# Nanobody Recognition of an Enterobacterial Sugar Kinase

The target is a sugar kinase from Enterobacteriaceae, possibly a single domain of the full protein; enzymes of this kind transfer phosphate to sugars. The binder is a nanobody of 121 residues. Every structure and every binding outcome described here was computed, not measured.

Target sequence: MQQYIGIDVGGTHVKYGVINSDGEELTHHQFDTPEDASTFTRKWQDVVARCQQDYDIAAIGVSFPGHINPHNGHAAKAGALAYLDDVNLMELFSGLTDLPLVVENDANCAALGEMWRGAGQHYDNLVCITIGTGIGGGIIVGRELYRGAHFHAGEFGVMPVGNNGESMHKIASTSGLMASCRQALALPAEEMPPADVIFERMATDVHLREAVNDWARYLSRGVYSVISMFDPGVVLIGGGISEQEKLYPLLTPAS

Starting nanobody sequence: QVQLQESGGGLVQAGGSLRLSCAASGRTFLIYAMGWYRQAPGKERELVATIFLGGATNYADSVRGRFTIARDNAKNTVYLQMNSLNPEDTAVYYCNAGYILTIGRPGYSYWGQGTQVTVSS

The predicted pose of the binder on its target:
């Protein structure tokens, strides 16, 4: 059974492990995301060497933030890792190891993972929408990732969903929710309760309820716009907020 | 997990009527669309009718004007009223739903088991 290294590069942590062809995670490790390219290169070499010492690795898959050309691995934008902006990641990583490798945008990797072993397994057409600090997305059509002509497919965060043209990224993200609730509670950012407390308290706090309902209206505009564009069999919501059961009754189509 | 339960199939004479129903159970997600598909022997499964949460409907051309889809959102139940049935409507009828779900859960098929509709001449 073939074994692979999976590397998930995030803004705060890099997670990695060895995965077999059945999708079983044989190891799971992480380290703090490096703040410069030379440290990143050293950590990369350590990861590959350690995995190859203990396993017969056939290939490496890399989930990377930002705007990635999937054909050559060029990072027009490297997200939070700005020191890798305009770097050809395939050239960089191929110079460090002879193993075959692929690099893909993180939201697209989430969609592929859901199609493979997740909630999207039995669907030919699905869309993932991740709700966090910003909005990410991945689109599967006919069991294939749709990347678009400029590799911008799934960038739902730029859609104008607000009454004054505000982007989904700005007002319908978790960051947008927290900003609206902060205003409703008149609290400084460091005193804000977490999202699960906000969803509990909205039952008894009319100002908080109004802020959450307004946010959900903007989020719904984005979600149902995506449904209208792709007519998917399933929409998969990601991010920590997706675990809030009270979220789902708030997602209503425009009347 | 979500489960879909069909009922109302059976044998009927040409020109007759049947009413199918399908109830969905589950709570940690939203059902934005419900619908019916059918599969006759030796043929591929085809869409019959869909109804969306907002009330919009879509029908296959072969059933338009004869079948009516309706939804009870409070019960997560969809109905298919089938009138003026003909032998070419003979098939297994499957319920399906379009979902908004949380990422990362195990994958399940969200089809019902199917209910047989047989139209005799």
């Amino acid at each position: 059974m073939q074994q692979y290294i999976g590397i998930d590069v995030g803004g705060t942590h890099v997670k990695y492990g060895v995965i077999n062809s059945d999708g079983e995670e044989l190891t799971h490790h992480q380290f703090d995301t490096p703040e410069d390219a030379s440290t990143f290169t050293r950590k990369w070499q350590d990861v590959v060497a350690r995995c190859q010492q203990d396993y017969d690795i056939a290939a490496i898959g890399v989930s990377f933030p930002g705007h990635i050309n999937p054909h050559n691995g060029h990072a027009a934008k490297a997200g939070a890792l700005a020191y890798l902006d305009d770097v050809n990641l395939m050239e960089l990583f191929s110079g460090l190891t002879d193993l075959p490798l692929v690099v893909e945008n993180d939201a697209n990797c989430a969609a592929l993972g859901e199609m493979w072993r997740g909630a999207g397994q039995h669907y030919d057409n699905l869309v993932c929408i991740t709700i966090g600090t910003g909005i990410g997305g991945g689109i599967i059509v006919g069991r294939e990732l749709y990347r678009g002509a400029h590799f911008h497919a799934g960038e739902f965060g730029v859609m104008p969903v607000g009454n004054n043209g505000e982007s989904m990224h700005k007002i319908a993200s978790t960051s947008g929710l927290m900003a609206s609730c902060r205003q409703a509670l008149a609290l400084p950012a460091e005193e804000m309760p977490p999202a699960d407390v906000i969803f509990e308290r909205m039952a008894t706090d009319v100002h908080l309820r109004e802020a959450v309902n307004d946010w959900a209206r903007y989020l719904s505009r984005g979600v149902y716009s995506v449904i209208s564009m792709f007519d998917p069999g399933v929409v998969l919501i990601g991010g920590g907020i997706s675990e809030q059961e009270k979220l789902y009754p708030l997602l209503t189509p425009a009347s | 997990q979500v489960q879909l339960q069909e009922s109302g199939g059976g044998l009927v004479q040409a020109g007759g009527s049947l009413r199918l129903s399908c109830a969905a159970s589950g709570r940690t997600f939203l059902i934005y669309a419900m619908g019916w598909y059918r599969q006759a022997p030796g043929k591929e499964r085809e869409l019959v009718a869909t109804i969306f949460l907002g009330g919009a409907t879509n029908y296959a051309d072969s059933v338009r004007g004869r079948f009516t889809i309706a939804r009870d959102n409070a019960k997560n139940t969809v109905y298919l009223q089938m009138n003026s049935l003909n032998p070419e409507d003979t098939a297994v009828y499957y319920c399906n739903a379009g979902y908004i779900l949380t990422i990362g859960r195990p994958g399940y098929s969200y089809w019902g088991q199917g209910t047989q509709v047989t139209v005799s001449s």

Residues are numbered sequentially along each chain as shown, not by an antibody scheme.

The site on the target combined a strand (V234 to G238), a helix carrying Y224 and I227, a second helical stretch from S242 to P249, and nearby loops. In the starting pose, the nanobody's CDR3 ran along the target strand. The backbones of binder Y99, L101 and I103 hydrogen-bonded with those of target V235 and I237, while the side chains of I100, L101 and I103 rested on hydrophobic target residues. CDR1 reached the helices through T28, L30 and Y32, and CDR2 contributed L53, which lay against target P253.

1. The first variant carried Y32S in CDR1. Y32 had rested its ring on target Y224 and I227, and its side chain had hydrogen-bonded to the backbone of P232. Binding by the Y32S variant was predicted to trail that of the working design by a wide margin, so the starting sequence was retained. The model gave no reliable placement for S32. Serine keeps a hydroxyl but has no ring, so the likely loss was the broad contact with Y224 and I227.

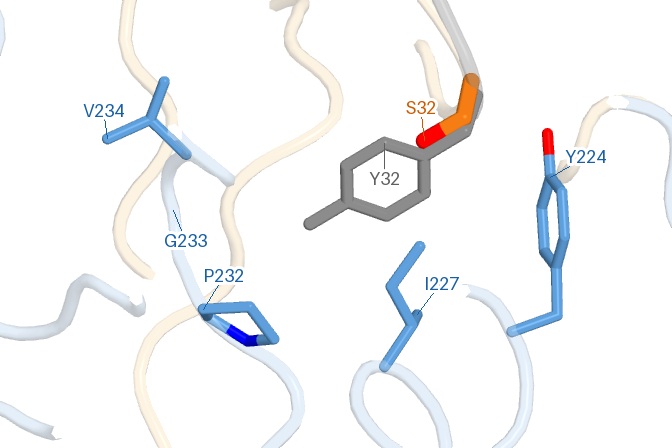
Y32S laid onto the earlier design's pose, with the old side chain in gray, the new one in orange and target residues, including Y224, I227 and P232, in blue. Dashes in these pictures mark polar contacts in a single prediction; the description keeps to bonds found in a majority of the models.

2. The next substitution was R105Q in CDR3, where R105 paired its backbone with that of target A119. The R105Q variant, set against the working design, was predicted to be an equivalent binder of the target, and it was not carried forward. Q105 kept the same backbone pairing, which probably explains the small effect of changing the side chain. Elsewhere, binder R27 formed a salt bridge with target E245, and I103 touched C128.

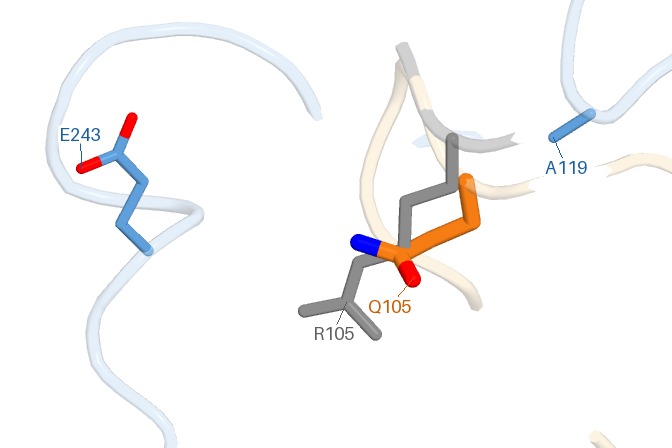
R105Q, shown with target residues A119 and E243.

3. Three substitutions were then combined as F29H/G104D/G107P. In the working design F29 made only slight contact with target Y248, the backbone of G104 hydrogen-bonded to E114, and G107 paired backbone to backbone with G118. Judged against the working design, the combination was predicted to confer diminished binding to the target, and the starting sequence stayed in place. H29 gained contact with Y248 and P249, but D104 sat near E243, a residue of like charge, and P107 lost the pairing with G118. Binder I100 also lost its contacts with V235 and Y248. Charge repulsion may have contributed, but the three effects cannot be separated.

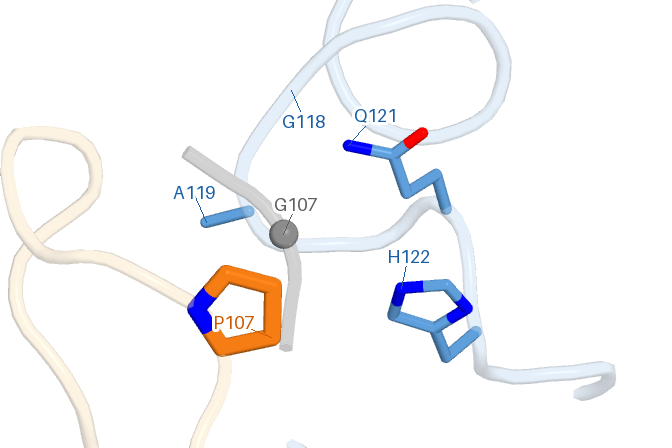
G107P from the triple variant, shown with target residues G118, A119, Q121 and H122.

4. I100F altered a CDR3 residue whose side chain lay against target V235, I237 and Y248. Once I100F was made, the interaction with the target was predicted to be strengthened, and this variant became the working design. F100 held all three earlier contacts and added V223, Y224, I227 and L251. The larger aromatic side chain probably filled more of this mostly hydrophobic pocket. Binder F29 now rested on Y248 and P249, and R27 bridged to E245, while L30 lost L251 and Y110 lost Y123.

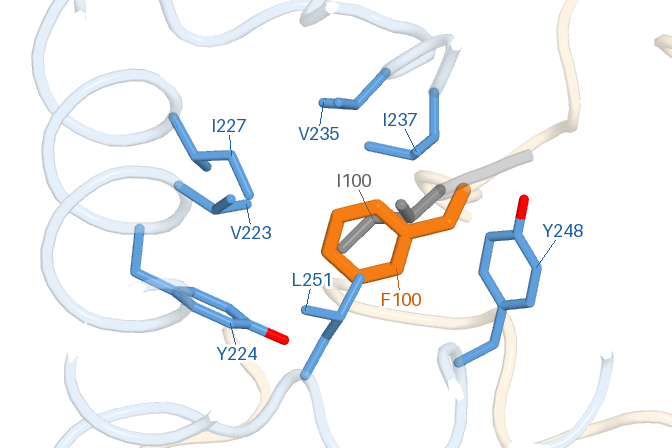
I100F, shown with target residues V223, Y224, I227, V235, I237, Y248 and L251.

5. L101F came next, one position along CDR3. L101 rested on target A119, V234 and L236, and its backbone paired with V235 and I237. With L101F introduced, the prediction was for much looser binding, so the working design kept L101. F101 retained every one of those contacts, and the only listed loss was the hydrogen bond from the backbone of binder Y108 to target Y123. The contacts therefore explain little; a plausible inference is that the bulkier ring fitted poorly in the space leucine had occupied.

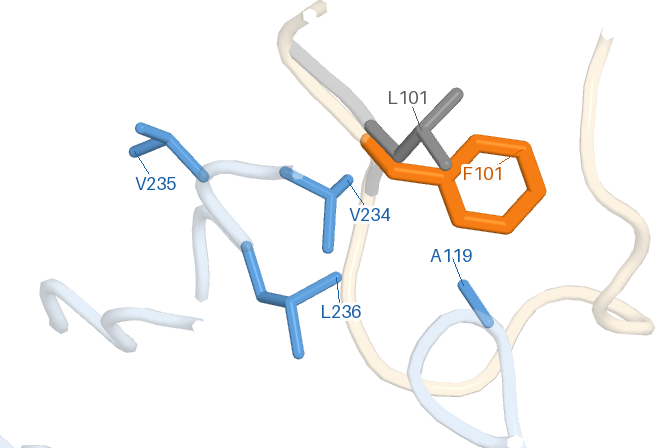
L101F, shown with target residues A119, V234, V235 and L236.

6. Another triple variant joined Y32F/Y99V/T102I. Y32 rested on target Y224, I227 and V235, with side-chain hydrogen bonds to the backbones of P232 and V234. Y99 paired its backbone with V235, and T102 touched S242 and hydrogen-bonded to Y248. Binding by the Y32F/Y99V/T102I variant was predicted to surpass that of the working design, and all three substitutions were carried forward. F32 gave up the hydrogen bonds but lay against P232 and V234 as well as its earlier partners; V99 kept the backbone pairing; I102 rested on S242 and Y248. Greater hydrophobic contact is a reasonable explanation, though the share owed to each substitution is unknown.

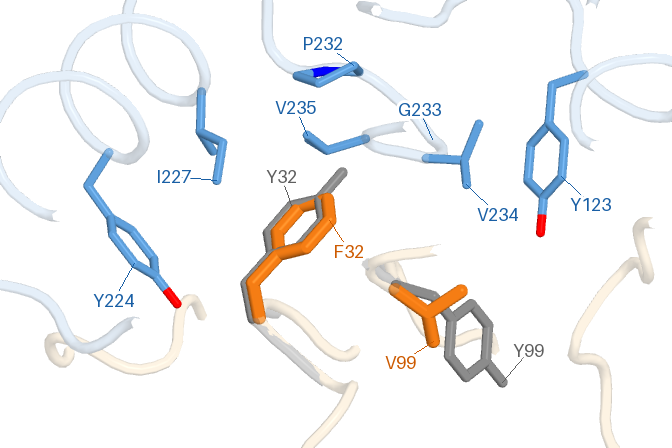
Y32F and Y99V, shown with target residues Y123, Y224, I227, P232, G233, V234 and V235.

7. Y108W replaced one large aromatic residue with another in CDR3, where the backbone of Y108 hydrogen-bonded to target Y123. The Y108W variant, set against the working design, was predicted to be an equivalent binder of the target, and Y108 was kept. W108 preserved the backbone hydrogen bond, and neighbouring S109 gained contact with Y123. Since the recorded interaction came from the backbone, the exchange of side chains probably mattered little.

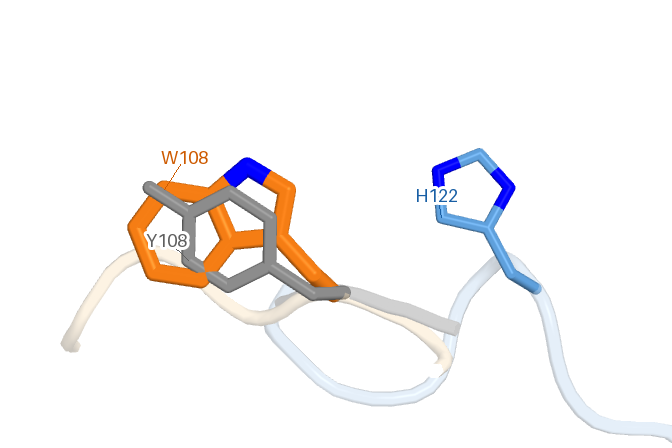
Y108W, shown with target residue H122.

8. L53I/V99P/P106A changed CDR2 and CDR3 together. L53 lay against target P253, V99 paired its backbone with V235, and P106 only grazed A119. Judged against the working design, the combination was predicted to confer greatly diminished binding to the target, and none of it was retained. No dependable pose emerged for any of the three new residues. Proline often disturbs strand-like backbone pairing, so V99P is a plausible contributor, but the variant does not isolate it.

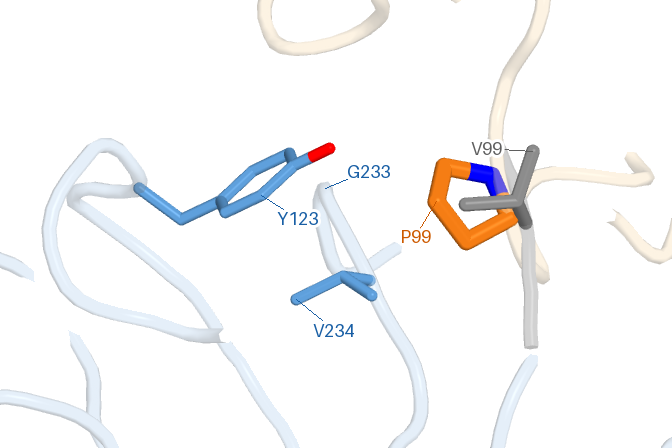
V99P from the triple variant, shown with target residues Y123, G233 and V234.

9. F29V shortened a CDR1 side chain that had rested on target E245, Y248 and P249. Once F29V was made, the interaction with the target was predicted to be undermined, and F29 remained in the working design. V29 held no lasting contact with the target, and binder F100 lost its contact with Y248. Valine is smaller and lacks an aromatic ring, so it probably could not cover the same surface.

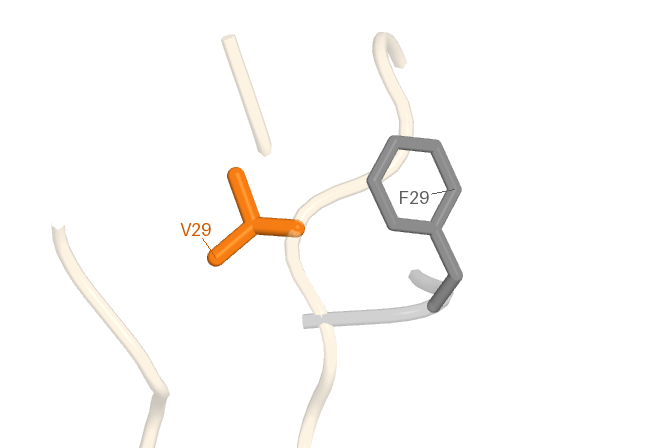
F29V, with the earlier binder laid onto the variant's pose; no target residue is close enough to be drawn.

10. I102M exchanged one hydrophobic CDR3 residue for a more flexible one. I102 had rested on target S242 and Y248. With I102M introduced, the prediction was for steady binding, and the working design was left unchanged. M102 kept S242 but exchanged Y248 for E243. The two sets of contacts may be roughly equal in value.

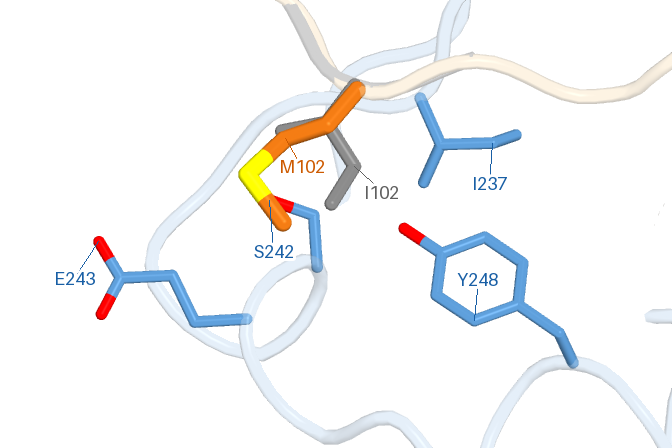
I102M, shown with target residues I237, S242, E243 and Y248.

11. F32N/L53Y/G104N touched all three CDRs. F32 lay against target Y224, I227, P232, V234 and V235; L53 lay against P253; and the backbone of G104 hydrogen-bonded to E114. Binding by the F32N/L53Y/G104N variant was predicted to trail that of the working design by a wide margin, and the working design stood. None of the new residues could be placed with confidence. Putting polar asparagine among the hydrophobic partners of F32 may have been costly, but the other two changes cannot be excluded.

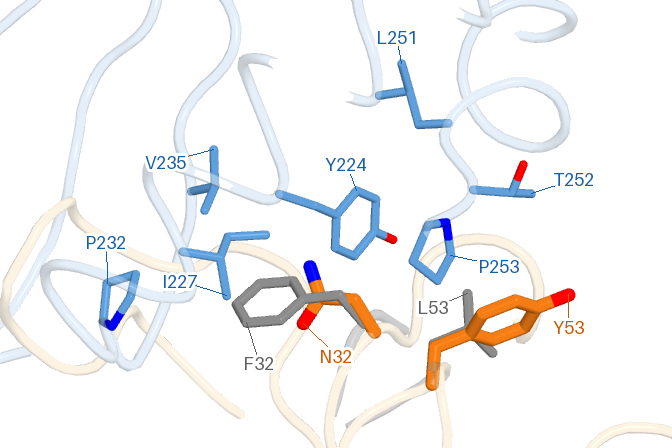
F32N and L53Y laid onto the earlier design's pose, shown with target residues Y224, I227, P232, V235, L251, T252 and P253.

12. I102E placed a negative charge where I102 had rested on target S242 and Y248. The I102E variant, set against the working design, was predicted to be an equivalent binder of the target, and I102 was kept. E102 contacted S242 and E243, the latter of like charge. That proximity would ordinarily be unfavourable, and the contacts do not settle why no penalty appeared; a new hydrogen bond from the backbone of binder G107 to target H122 may have compensated.

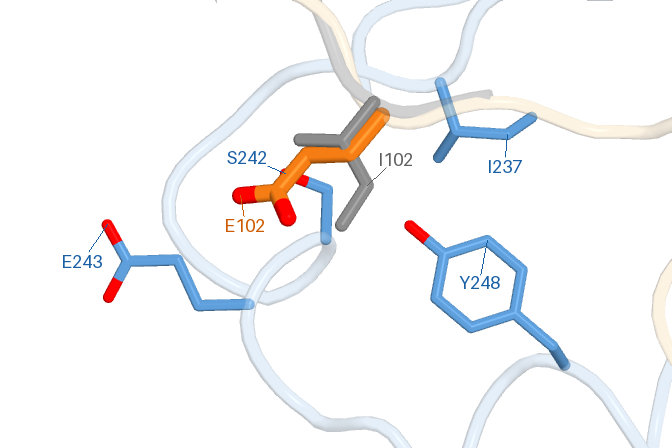
I102E, shown with target residues I237, S242, E243 and Y248.

13. L101I returned to the residue resting on target A119, V234 and L236, with its backbone paired to V235 and I237. Judged against the working design, L101I was predicted to confer diminished binding to the target, and leucine stayed. I101 reproduced all the direct contacts of L101, while F29 lost E245 and I102 gained E243. The contact list offers no clear cause; isoleucine's different branching may have suited the space less well.

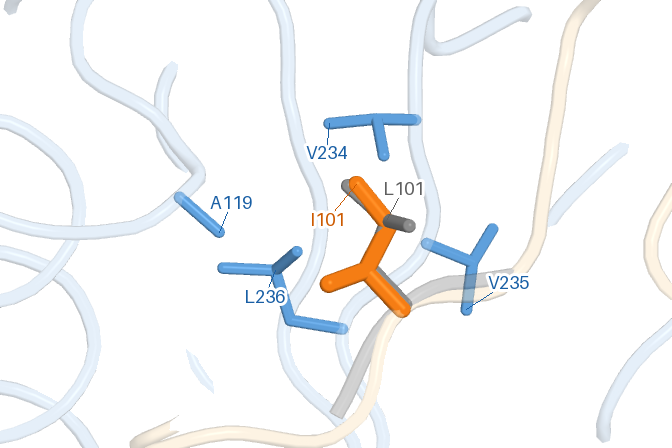
L101I, shown with target residues A119, V234, V235 and L236.

14. L53F/G104I/S109D combined one CDR2 and two CDR3 substitutions. L53 lay against target P253, the backbone of G104 hydrogen-bonded to E114, and S109 sat at the margin near H122 and Y123. Once L53F/G104I/S109D was made, the interaction with the target was predicted to be severely undermined, and the working design was unchanged. The model could not settle any of the three new residues, so the contacts do not show which change was responsible.

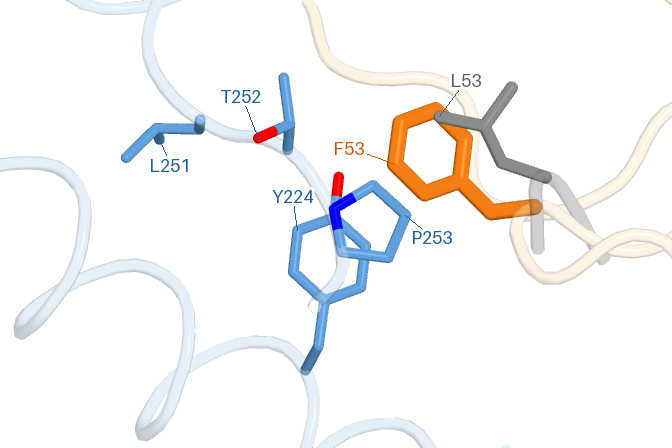
L53F from the triple variant, shown with target residues Y224, L251, T252 and P253.

15. F100Y added a hydroxyl to the ring that lay against target V223, Y224, I227, V235, I237, Y248 and L251. With F100Y introduced, the prediction was for much looser binding, and F100 was retained. Y100 had no reliable placement. The likely reason is that the added polar group was poorly accommodated in a largely hydrophobic pocket.

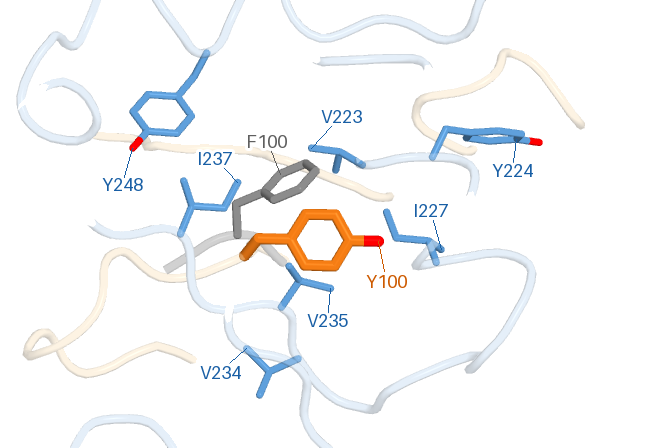
F100Y, shown with target residues V223, Y224, I227, V234, V235, I237 and Y248.

The best design overall was therefore the one reached with I100F followed by Y32F/Y99V/T102I. It was predicted to bind far more strongly than the starting nanobody, with a confidently modelled interface. In that pose binder R27 and R105 also formed salt bridges with target E245 and E243.

Final nanobody sequence: QVQLQESGGGLVQAGGSLRLSCAASGRTFLIFAMGWYRQAPGKERELVATIFLGGATNYADSVRGRFTIARDNAKNTVYLQMNSLNPEDTAVYYCNAGVFLIIGRPGYSYWGQGTQVTVSS

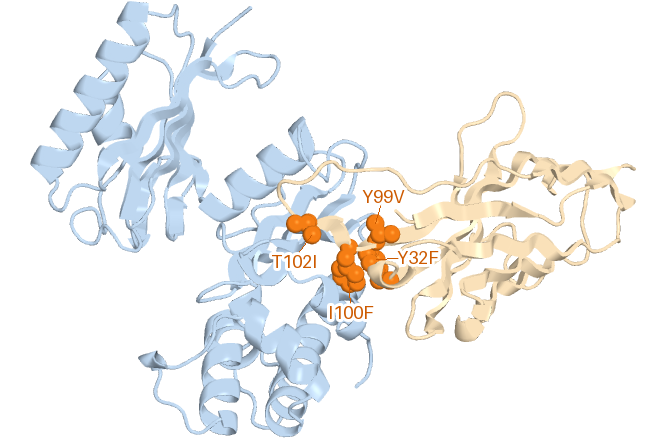
The whole final complex, with the target in pale blue, the binder in pale orange and the side chains that differ from the start as orange spheres.

What this target wants from a binder, as far as the predictions show, is a hydrophobic CDR3 laid along its strand and supported by aromatic residues in CDR1. Position 100 favors phenylalanine: isoleucine was weaker and tyrosine much weaker. Position 101 favors leucine over both isoleucine and phenylalanine, even though the contacts looked alike. At position 32 a large aromatic side chain is favored and serine is disfavored; phenylalanine succeeded and asparagine failed only in combinations. Position 29 favors phenylalanine over valine.

Other positions appear more forgiving. Position 102 accepted isoleucine, methionine and glutamate about equally, position 108 accepted tryptophan, and R105 could become glutamine in the starting design, before its salt bridge with E243 was present. At position 99 the backbone pairing with V235 seems worth preserving, which argues for caution with proline. L53 and G104 are best left alone, since every variant that changed them was predicted to be worse, although always alongside other substitutions. The predictions also favor keeping polar groups out of the pocket around F100, and caution about adding negative charge near E243, though I102E shows that such a charge is not always penalized.